Side-chain replacements in a nanobody against a putative Rz1 lytic protein

The target is a putative Rz1 lytic protein, or possibly one domain of it. The binding site lies along a helical stretch rich in small and hydrophobic residues, which follows a proline-rich loop. The binder is a 126-residue nanobody. All structures and binding outcomes here come from computation, not measurement.

Target sequence: MPVPVVPLPASLTDETPQPDLPDPFTWGASLNLNVALLSALAQCNRDKADIRTFENNRAGQTDGTIKR

Starting nanobody: QVQLQESGGGLVMTGGSLRLSCAVSGRTSSIALMAWFRQAPGKEREFVSGMLWSVDFTYSADSVKDRFTISRDKTKNTVYLQMNSLKPEDTAVYYCAAEKQGPSLRLLDPEGYDYWGQGTQVTVSS

Here is the predicted structure of the unmutated complex.
Amino acid sequence: MPVPVVPLPASLTDETPQPDLPDPFTWGASLNLNVALLSALAQCNRDKADIRTFENNRAGQTDGTIKR
Amino acid sequence: QVQLQESGGGLVMTGGSLRLSCAVSGRTSSIALMAWFRQAPGKEREFVSGMLWSVDFTYSADSVKDRFTISRDKTKNTVYLQMNSLKPEDTAVYYCAAEKQGPSLRLLDPEGYDYWGQGTQVTVSS
């Protein structure tokens, strides 16, 4: 009988919203877009780190059970 | 909800240095941007220096970029503005501000910021 799989939380797998492209595309609008894109990238990286933590905990939980 | 409290303002001689602090409390995970603005009597609030909360990115207005440095202490949720080579024209009330995460961010525009401190006075004398 297979071990039940705990699914990843939807909050970690949902797409990060993409900023709209500005119109007109001025220097100030470009700066704001770059800032928004960097912020979005940071959120993606945090979600990836949380997925890694989630998977490590699951792997450690299974590994710890077996080693007993 | 985020709360901001500035400190470190005061009187300093031309050429001197000050370090402003902004204590950040509340739901700090919702913050995308932190910035310092300043307002001199009879003038509009103007952008001084800003940073992304989660990424090592800073940007400073041309008038201060080689004299002022924004930074944060990740362990204390505190944002700093190091002000060197101060001039009389730097005299103003300095405000700390925070902008919430969202798909549209406005680094340079005070109207883009959701949370504001009460301000701290910086006076630079001759």

Residues are numbered sequentially along each chain, not by an antibody scheme. At the start, the binder's CDR1 loop meets target V35 through L33. CDR2 runs along the helical surface from target W27 to R46, and CDR3 sets L105, L107 and L108 against target L31, N32, V35 and A36. Each variant is compared with the parent, the best design so far. All replacements are in the binder.

Problem. E99 in CDR3 has no steady contact with the target. What does E99Q do?

Solution. Predicted affinity is about the same, and the parent stays. Q99 also makes no steady contact, so the charge here seems to matter little. Binder V55 loses touch with target A42 at no evident cost.

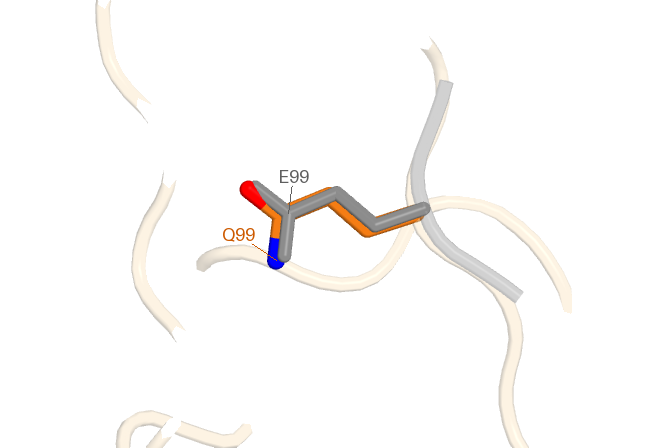
E99Q, with no target residue near enough to draw; close-ups show the old side chain in gray, the new one in orange and target residues in blue. Only one of the repeated predictions is pictured each time, with dashes for its possible hydrogen bonds; the text follows the consensus of the predictions, so the two can differ.

Problem. S104, also in CDR3, makes no steady contact either. How does S104N fare?

Solution. It is predicted to bind more tightly and becomes the parent. N104 rests against target D20 and hydrogen-bonds to both its side chain and its backbone. The longer amide probably reaches partners that serine cannot. Binder P103 now meets target P17, and binder L108 gains contact with target G28 and a backbone hydrogen bond to N32. Meanwhile binder L33 and L105 leave target V35, and binder V55 leaves A42.

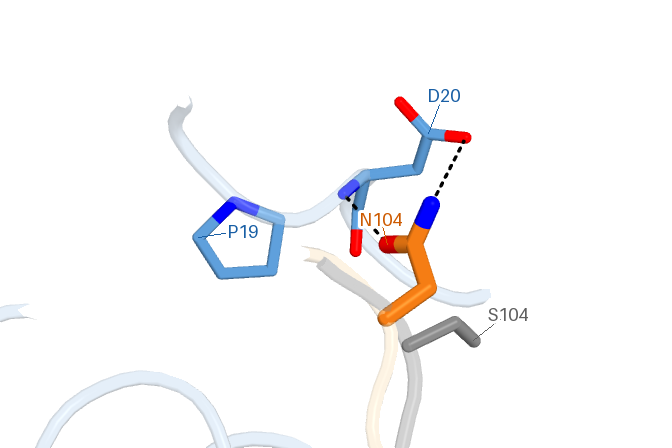
S104N beside target P19 and D20.

Problem. L107 in CDR3 lies against target V35, and its backbone hydrogen-bonds to target N32. What follows from L107H?

Solution. The variant is far less likely to bind, by the model, and is dropped. It cannot be placed reliably on the target, so its contacts are unknown. A polar, flat imidazole may be a poor substitute for leucine on this hydrophobic surface.

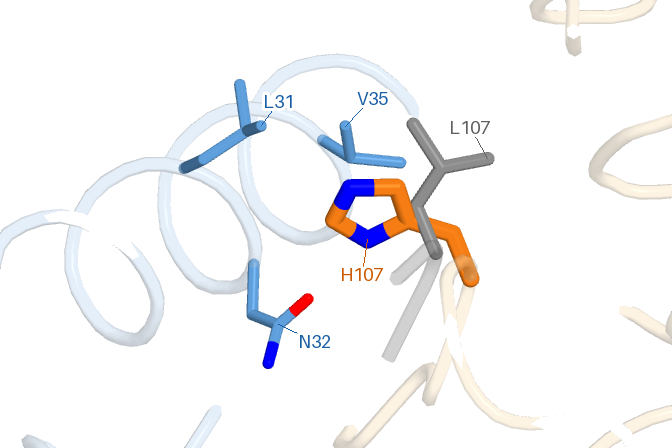
L107H with target L31, N32 and V35.

Problem. S54 in CDR2 hydrogen-bonds to target R46. Does S54Q change anything?

Solution. Predicted binding hardly moves, so the parent is kept. Q54 makes a hydrogen bond to the same arginine. Both side chains offer an acceptor oxygen, and the extra length apparently adds little.

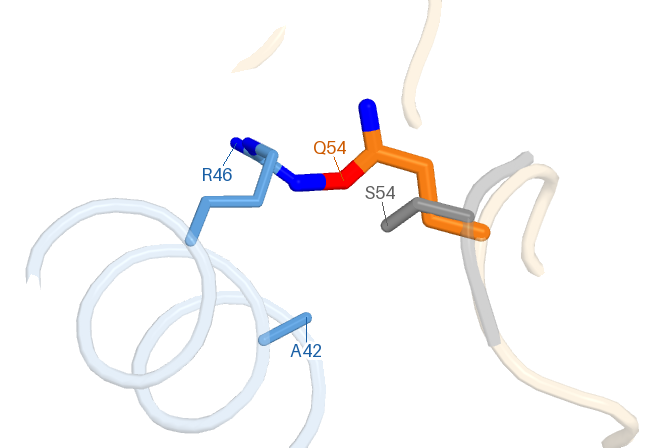
S54Q near target A42 and R46.

Problem. In CDR2, L52 contacts target V35 and L38, S54 bonds to R46, and Y59 lies against W27 and L31. R106 in CDR3 touches target N32. What happens with L52F, S54T, Y59F and R106A together?

Solution. The set is predicted to destabilize the complex greatly and is discarded. No dependable bound arrangement emerges. A phenyl ring at 52 could crowd the helix, but the loss cannot be assigned to any one replacement.

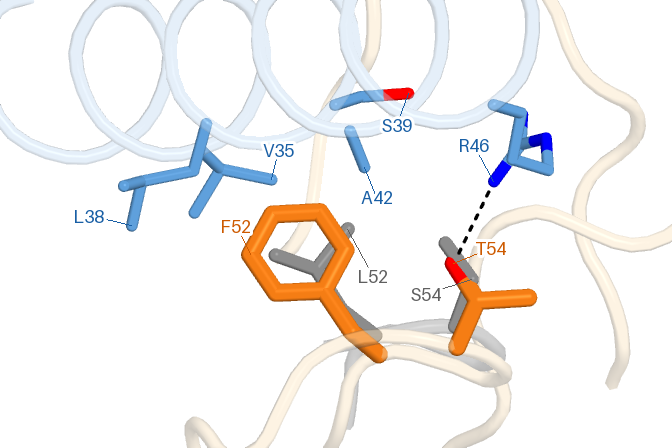
L52F and S54T with target V35, L38, S39, A42 and R46.

Problem. The ring of Y59 spans target W27 and L31. What is the effect of Y59V alone?

Solution. Predicted affinity is lower, and tyrosine stays. V59 still touches L31 but no longer W27. Valine is hydrophobic, yet probably too short to replace an aromatic ring lying against tryptophan.

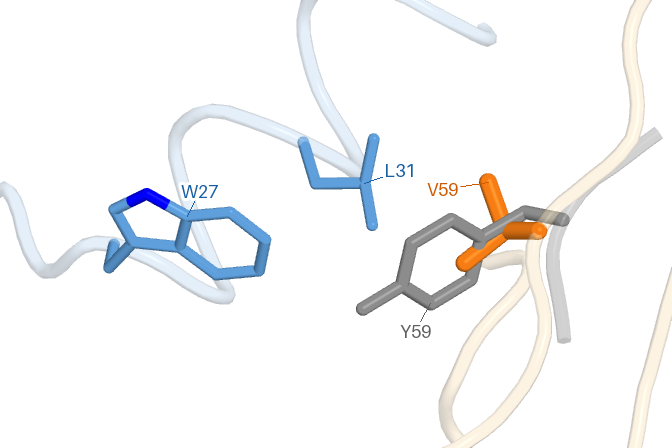
Y59V beside target W27 and L31.

Problem. A32 in CDR1 grazes target S39, and L105 in CDR3 contacts A36. L52 meets target V35 and L38, while Y59 meets W27 and L31. How do A32P, L52M, Y59I and L105M perform together?

Solution. This variant is predicted to bind more weakly and is not kept. Its position on the target is uncertain. Losing the ring at 59 may contribute, as with Y59V, but the other replacements could matter as much.

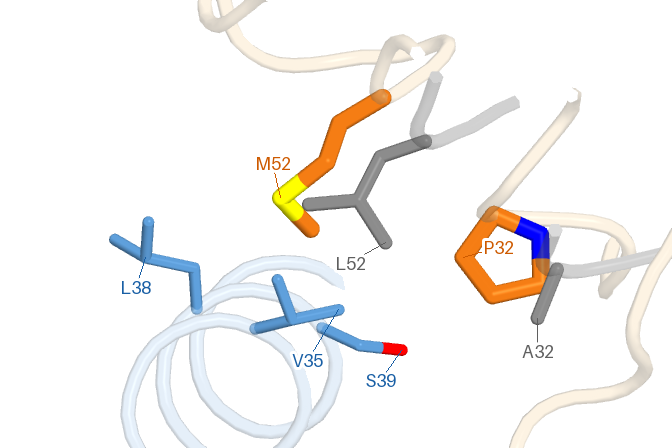
L52M and A32P with target V35, L38 and S39.

Problem. In CDR3, P103 touches target P17 and N104 bonds to D20. In CDR2, S54 bonds to target R46 and Y59 covers W27 and L31. What comes of combining S54E, Y59V, P103I and N104H?

Solution. By the model, the combination is less likely to bind, and the parent stands. I103 touches target P17 and P19, but neither H104 nor V59 holds a steady contact. E54 sits against target A42 and forms no salt bridge with R46. Binder L105 shifts from target A36 to V35, and binder L108 loses its links to G28 and N32. The lost contacts at 104 and 59 are plausible causes, though their shares cannot be separated.

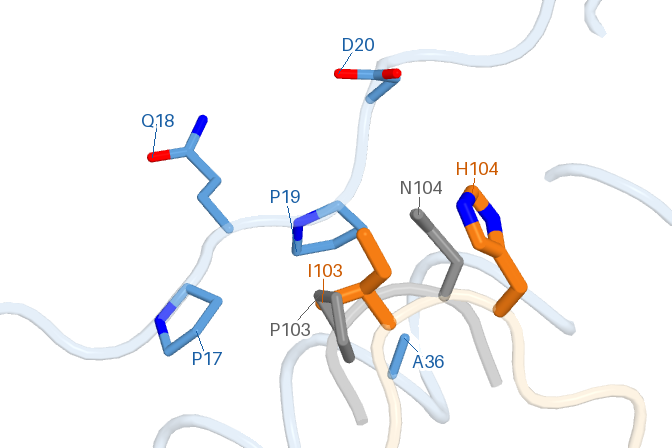
P103I and N104H with target P17, Q18, P19, D20 and A36.

Problem. R106 rests against target N32, between the binder's L105 and L107. What does R106Y do?

Solution. It is predicted to stabilize the complex and becomes the parent. Y106 only brushes N32, so its own contacts do not explain the gain. Binder L33 and L105 regain target V35, and binder L107 regains L31. In exchange, binder S54 loses its bond to R46, and binder L108 its links to G28 and N32. Tyrosine may help seat CDR3 so that the neighboring leucines fit the helix better.

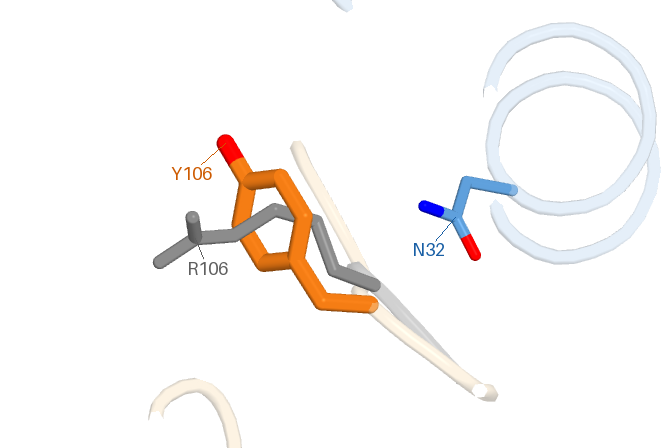
R106Y beside target N32.

Problem. L52 contacts target V35 and L38, and S54 now only skims A42. L105 covers target V35 and A36, and L108 touches L31. What is expected from L52R, S54T, L105T and L108H?

Solution. Predicted affinity is far lower, and the set is dropped. The model finds no trustworthy placement. Three leucines facing hydrophobic residues become charged or polar, which probably weakens the core of the interface, although no single replacement can be blamed.

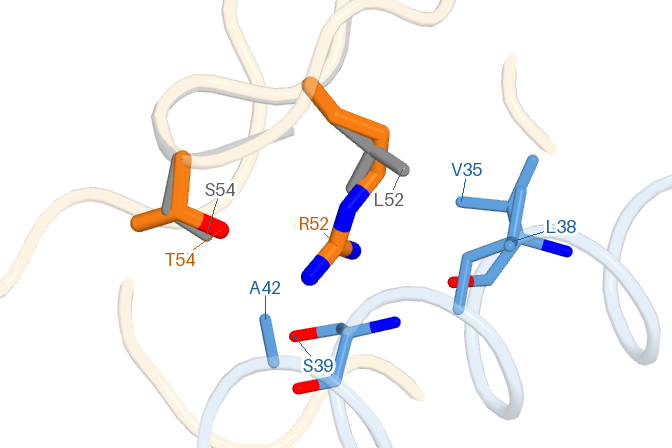
L52R and S54T, laid onto the parent's pose, with target V35, L38, S39 and A42.

Problem. P103 lies against target P17. How does P103G compare?

Solution. The glycine variant is predicted to bind more weakly, so proline remains. G103 makes only faint contact with target P17, Q18, P19 and A36. Glycine removes the ring that met P17 and frees the backbone, and either effect could be costly.

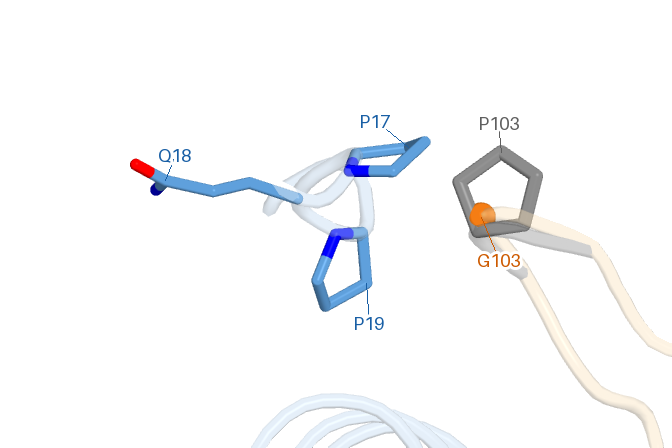
P103G near target P17, Q18 and P19.

Problem. L52 reaches both V35 and L38 of the target. What happens with L52V alone?

Solution. The model rates it about as likely to bind as the parent, which is retained. V52 keeps V35 but loses L38, while binder F57 gains contact with target L31. That new contact may offset the shorter side chain.

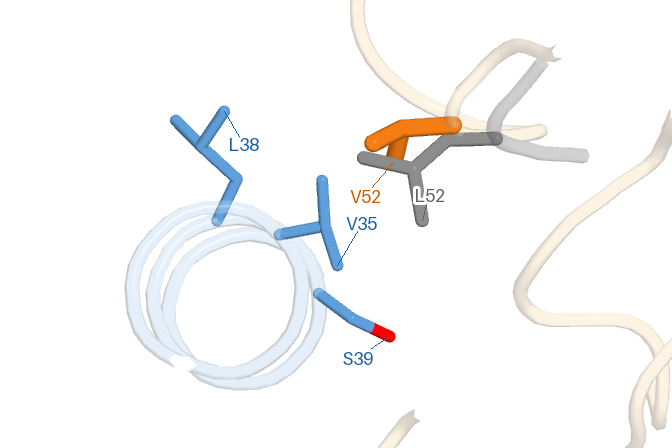
L52V with target V35, L38 and S39.

Problem. L107 now sits against target L31 and keeps its backbone bond to N32. What is the result of L107I?

Solution. On this parent it is predicted to destabilize the complex severely, and it is set aside. No reliable bound structure results, so contacts offer no explanation. Isoleucine is as hydrophobic as leucine but branches nearer the backbone, which might not suit the loop as it sits in this parent.

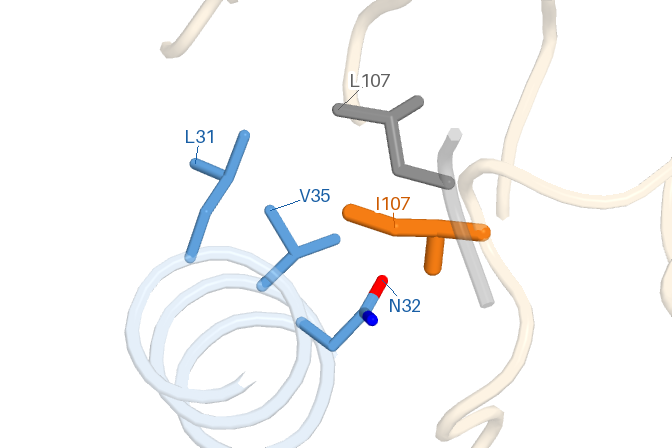
L107I with target L31, N32 and V35.

Problem. A32 lightly touches target S39, L52 meets V35 and L38, Y59 meets W27 and L31, and L105 meets V35 and A36. How do A32I, L52V, Y59K and L105P fare together?

Solution. They leave the nanobody far less likely to bind, by the model, and are not carried forward. The bound arrangement is unresolved. Since L52V alone is tolerated, suspicion falls on the others, such as lysine facing a hydrophobic patch or proline constraining CDR3.

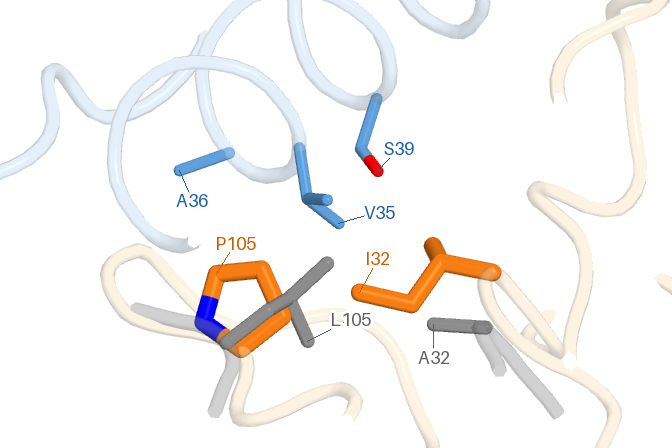
L105P and A32I with target V35, A36 and S39.

Problem. L52 contacts target V35 and L38, and S54 skims A42. G102 and G112 in CDR3 have no steady target contact. What do L52V, S54F, G102T and G112A do together?

Solution. Predicted affinity is higher, and this variant becomes the parent. V52 holds target V35, and F54 lies against target R46, where an aromatic ring could pair favorably with arginine. Binder V55 gains target L38, and binder F57 gains L31. T102 and A112 make no steady contact, though replacing glycines may stiffen the loop. L52V alone is neutral, and none of the other three is tested singly, so the credit belongs to the set.

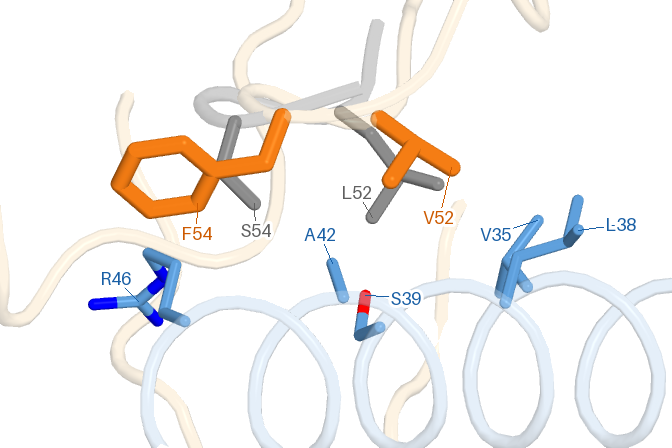
L52V and S54F with target V35, L38, S39, A42 and R46.

Problem. L105 covers target V35 and A36. What does L105P do by itself?

Solution. It is predicted to bind much more weakly, and leucine stays. P105 still touches both residues. Binder V52 takes over target L38 from V55, and binder L107 loses target L31. These modest shifts hardly explain so large a drop. Proline may distort the loop while offering less hydrophobic surface.

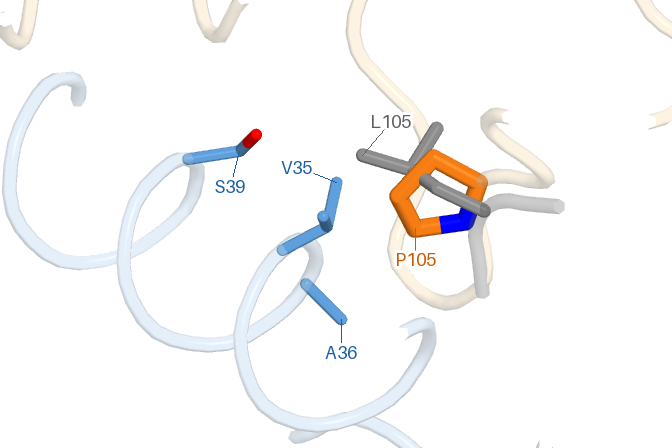
L105P with target V35, A36 and S39.

Problem. E99 still has no steady target contact. How does E99Q fare on the present parent?

Solution. Predicted affinity is again essentially unchanged, and the parent is kept. Q99 makes no steady contact either, which fits a position outside the interface.

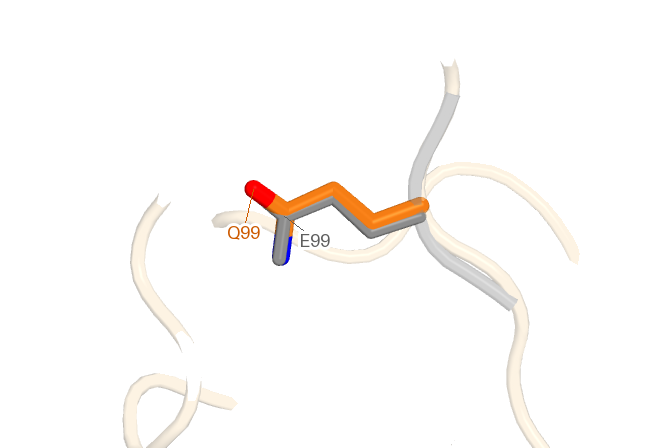
E99Q, with no target residue close enough to show.

Problem. L107 now contacts both L31 and V35 of the target, with its backbone bonded to N32. What does L107I do here?

Solution. It is predicted to bind about as tightly as the parent, which remains in place. I107 preserves all these contacts. The same replacement brought a large predicted loss earlier, so its effect may depend on the surrounding residues, or the earlier prediction may reflect uncertainty in placing the binder.

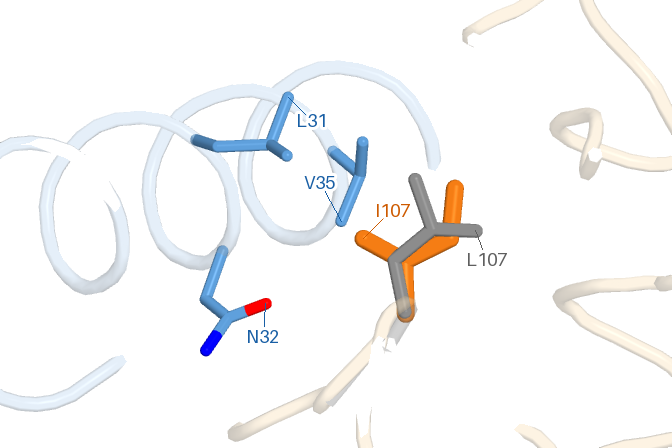
L107I on the present parent, with target L31, N32 and V35.

The best design overall carries L52V, S54F, G102T, S104N, R106Y and G112A. It is predicted to bind far more tightly than the starting nanobody, with moderate confidence in the modelled interface.

Final nanobody: QVQLQESGGGLVMTGGSLRLSCAVSGRTSSIALMAWFRQAPGKEREFVSGMVWFVDFTYSADSVKDRFTISRDKTKNTVYLQMNSLKPEDTAVYYCAAEKQTPNLYLLDPEAYDYWGQGTQVTVSS

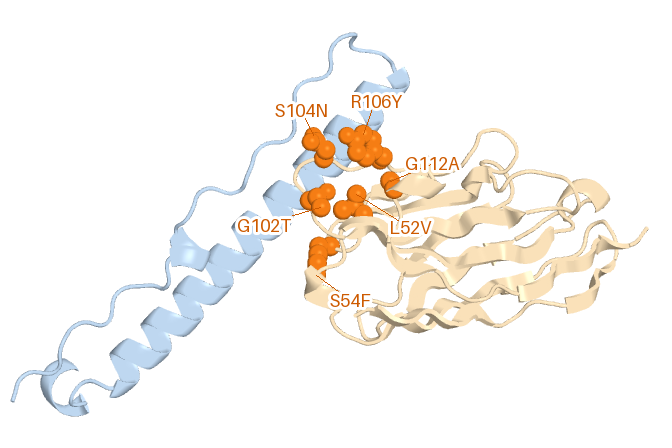
The whole final complex, with the target in pale blue, the binder in pale orange and side chains that differ from the start as orange spheres.

The predictions favor a binder that covers the target's hydrophobic helical face, centered on L31, V35 and L38, with nonpolar side chains. Binder L33, V52, V55, F57, L105, L107 and L108 supply that cover. Position 52 accepts leucine or valine, while leucine is the safer choice at 107, where the backbone bonds to target N32. Tyrosine at 59 reaches target W27, and tyrosine at 106 is preferred to arginine, probably for an indirect reason.

At the target's loop, the predictions favor asparagine at binder 104 to hydrogen-bond with D20, and proline at 103 against P17. Near target R46, binder position 54 tolerates serine or glutamine, and phenylalanine there belongs to a favorable set. The changes to avoid, by the model, are proline at 105, histidine at 107, glycine at 103, valine at 59, and several polar or charged replacements at once along the hydrophobic face.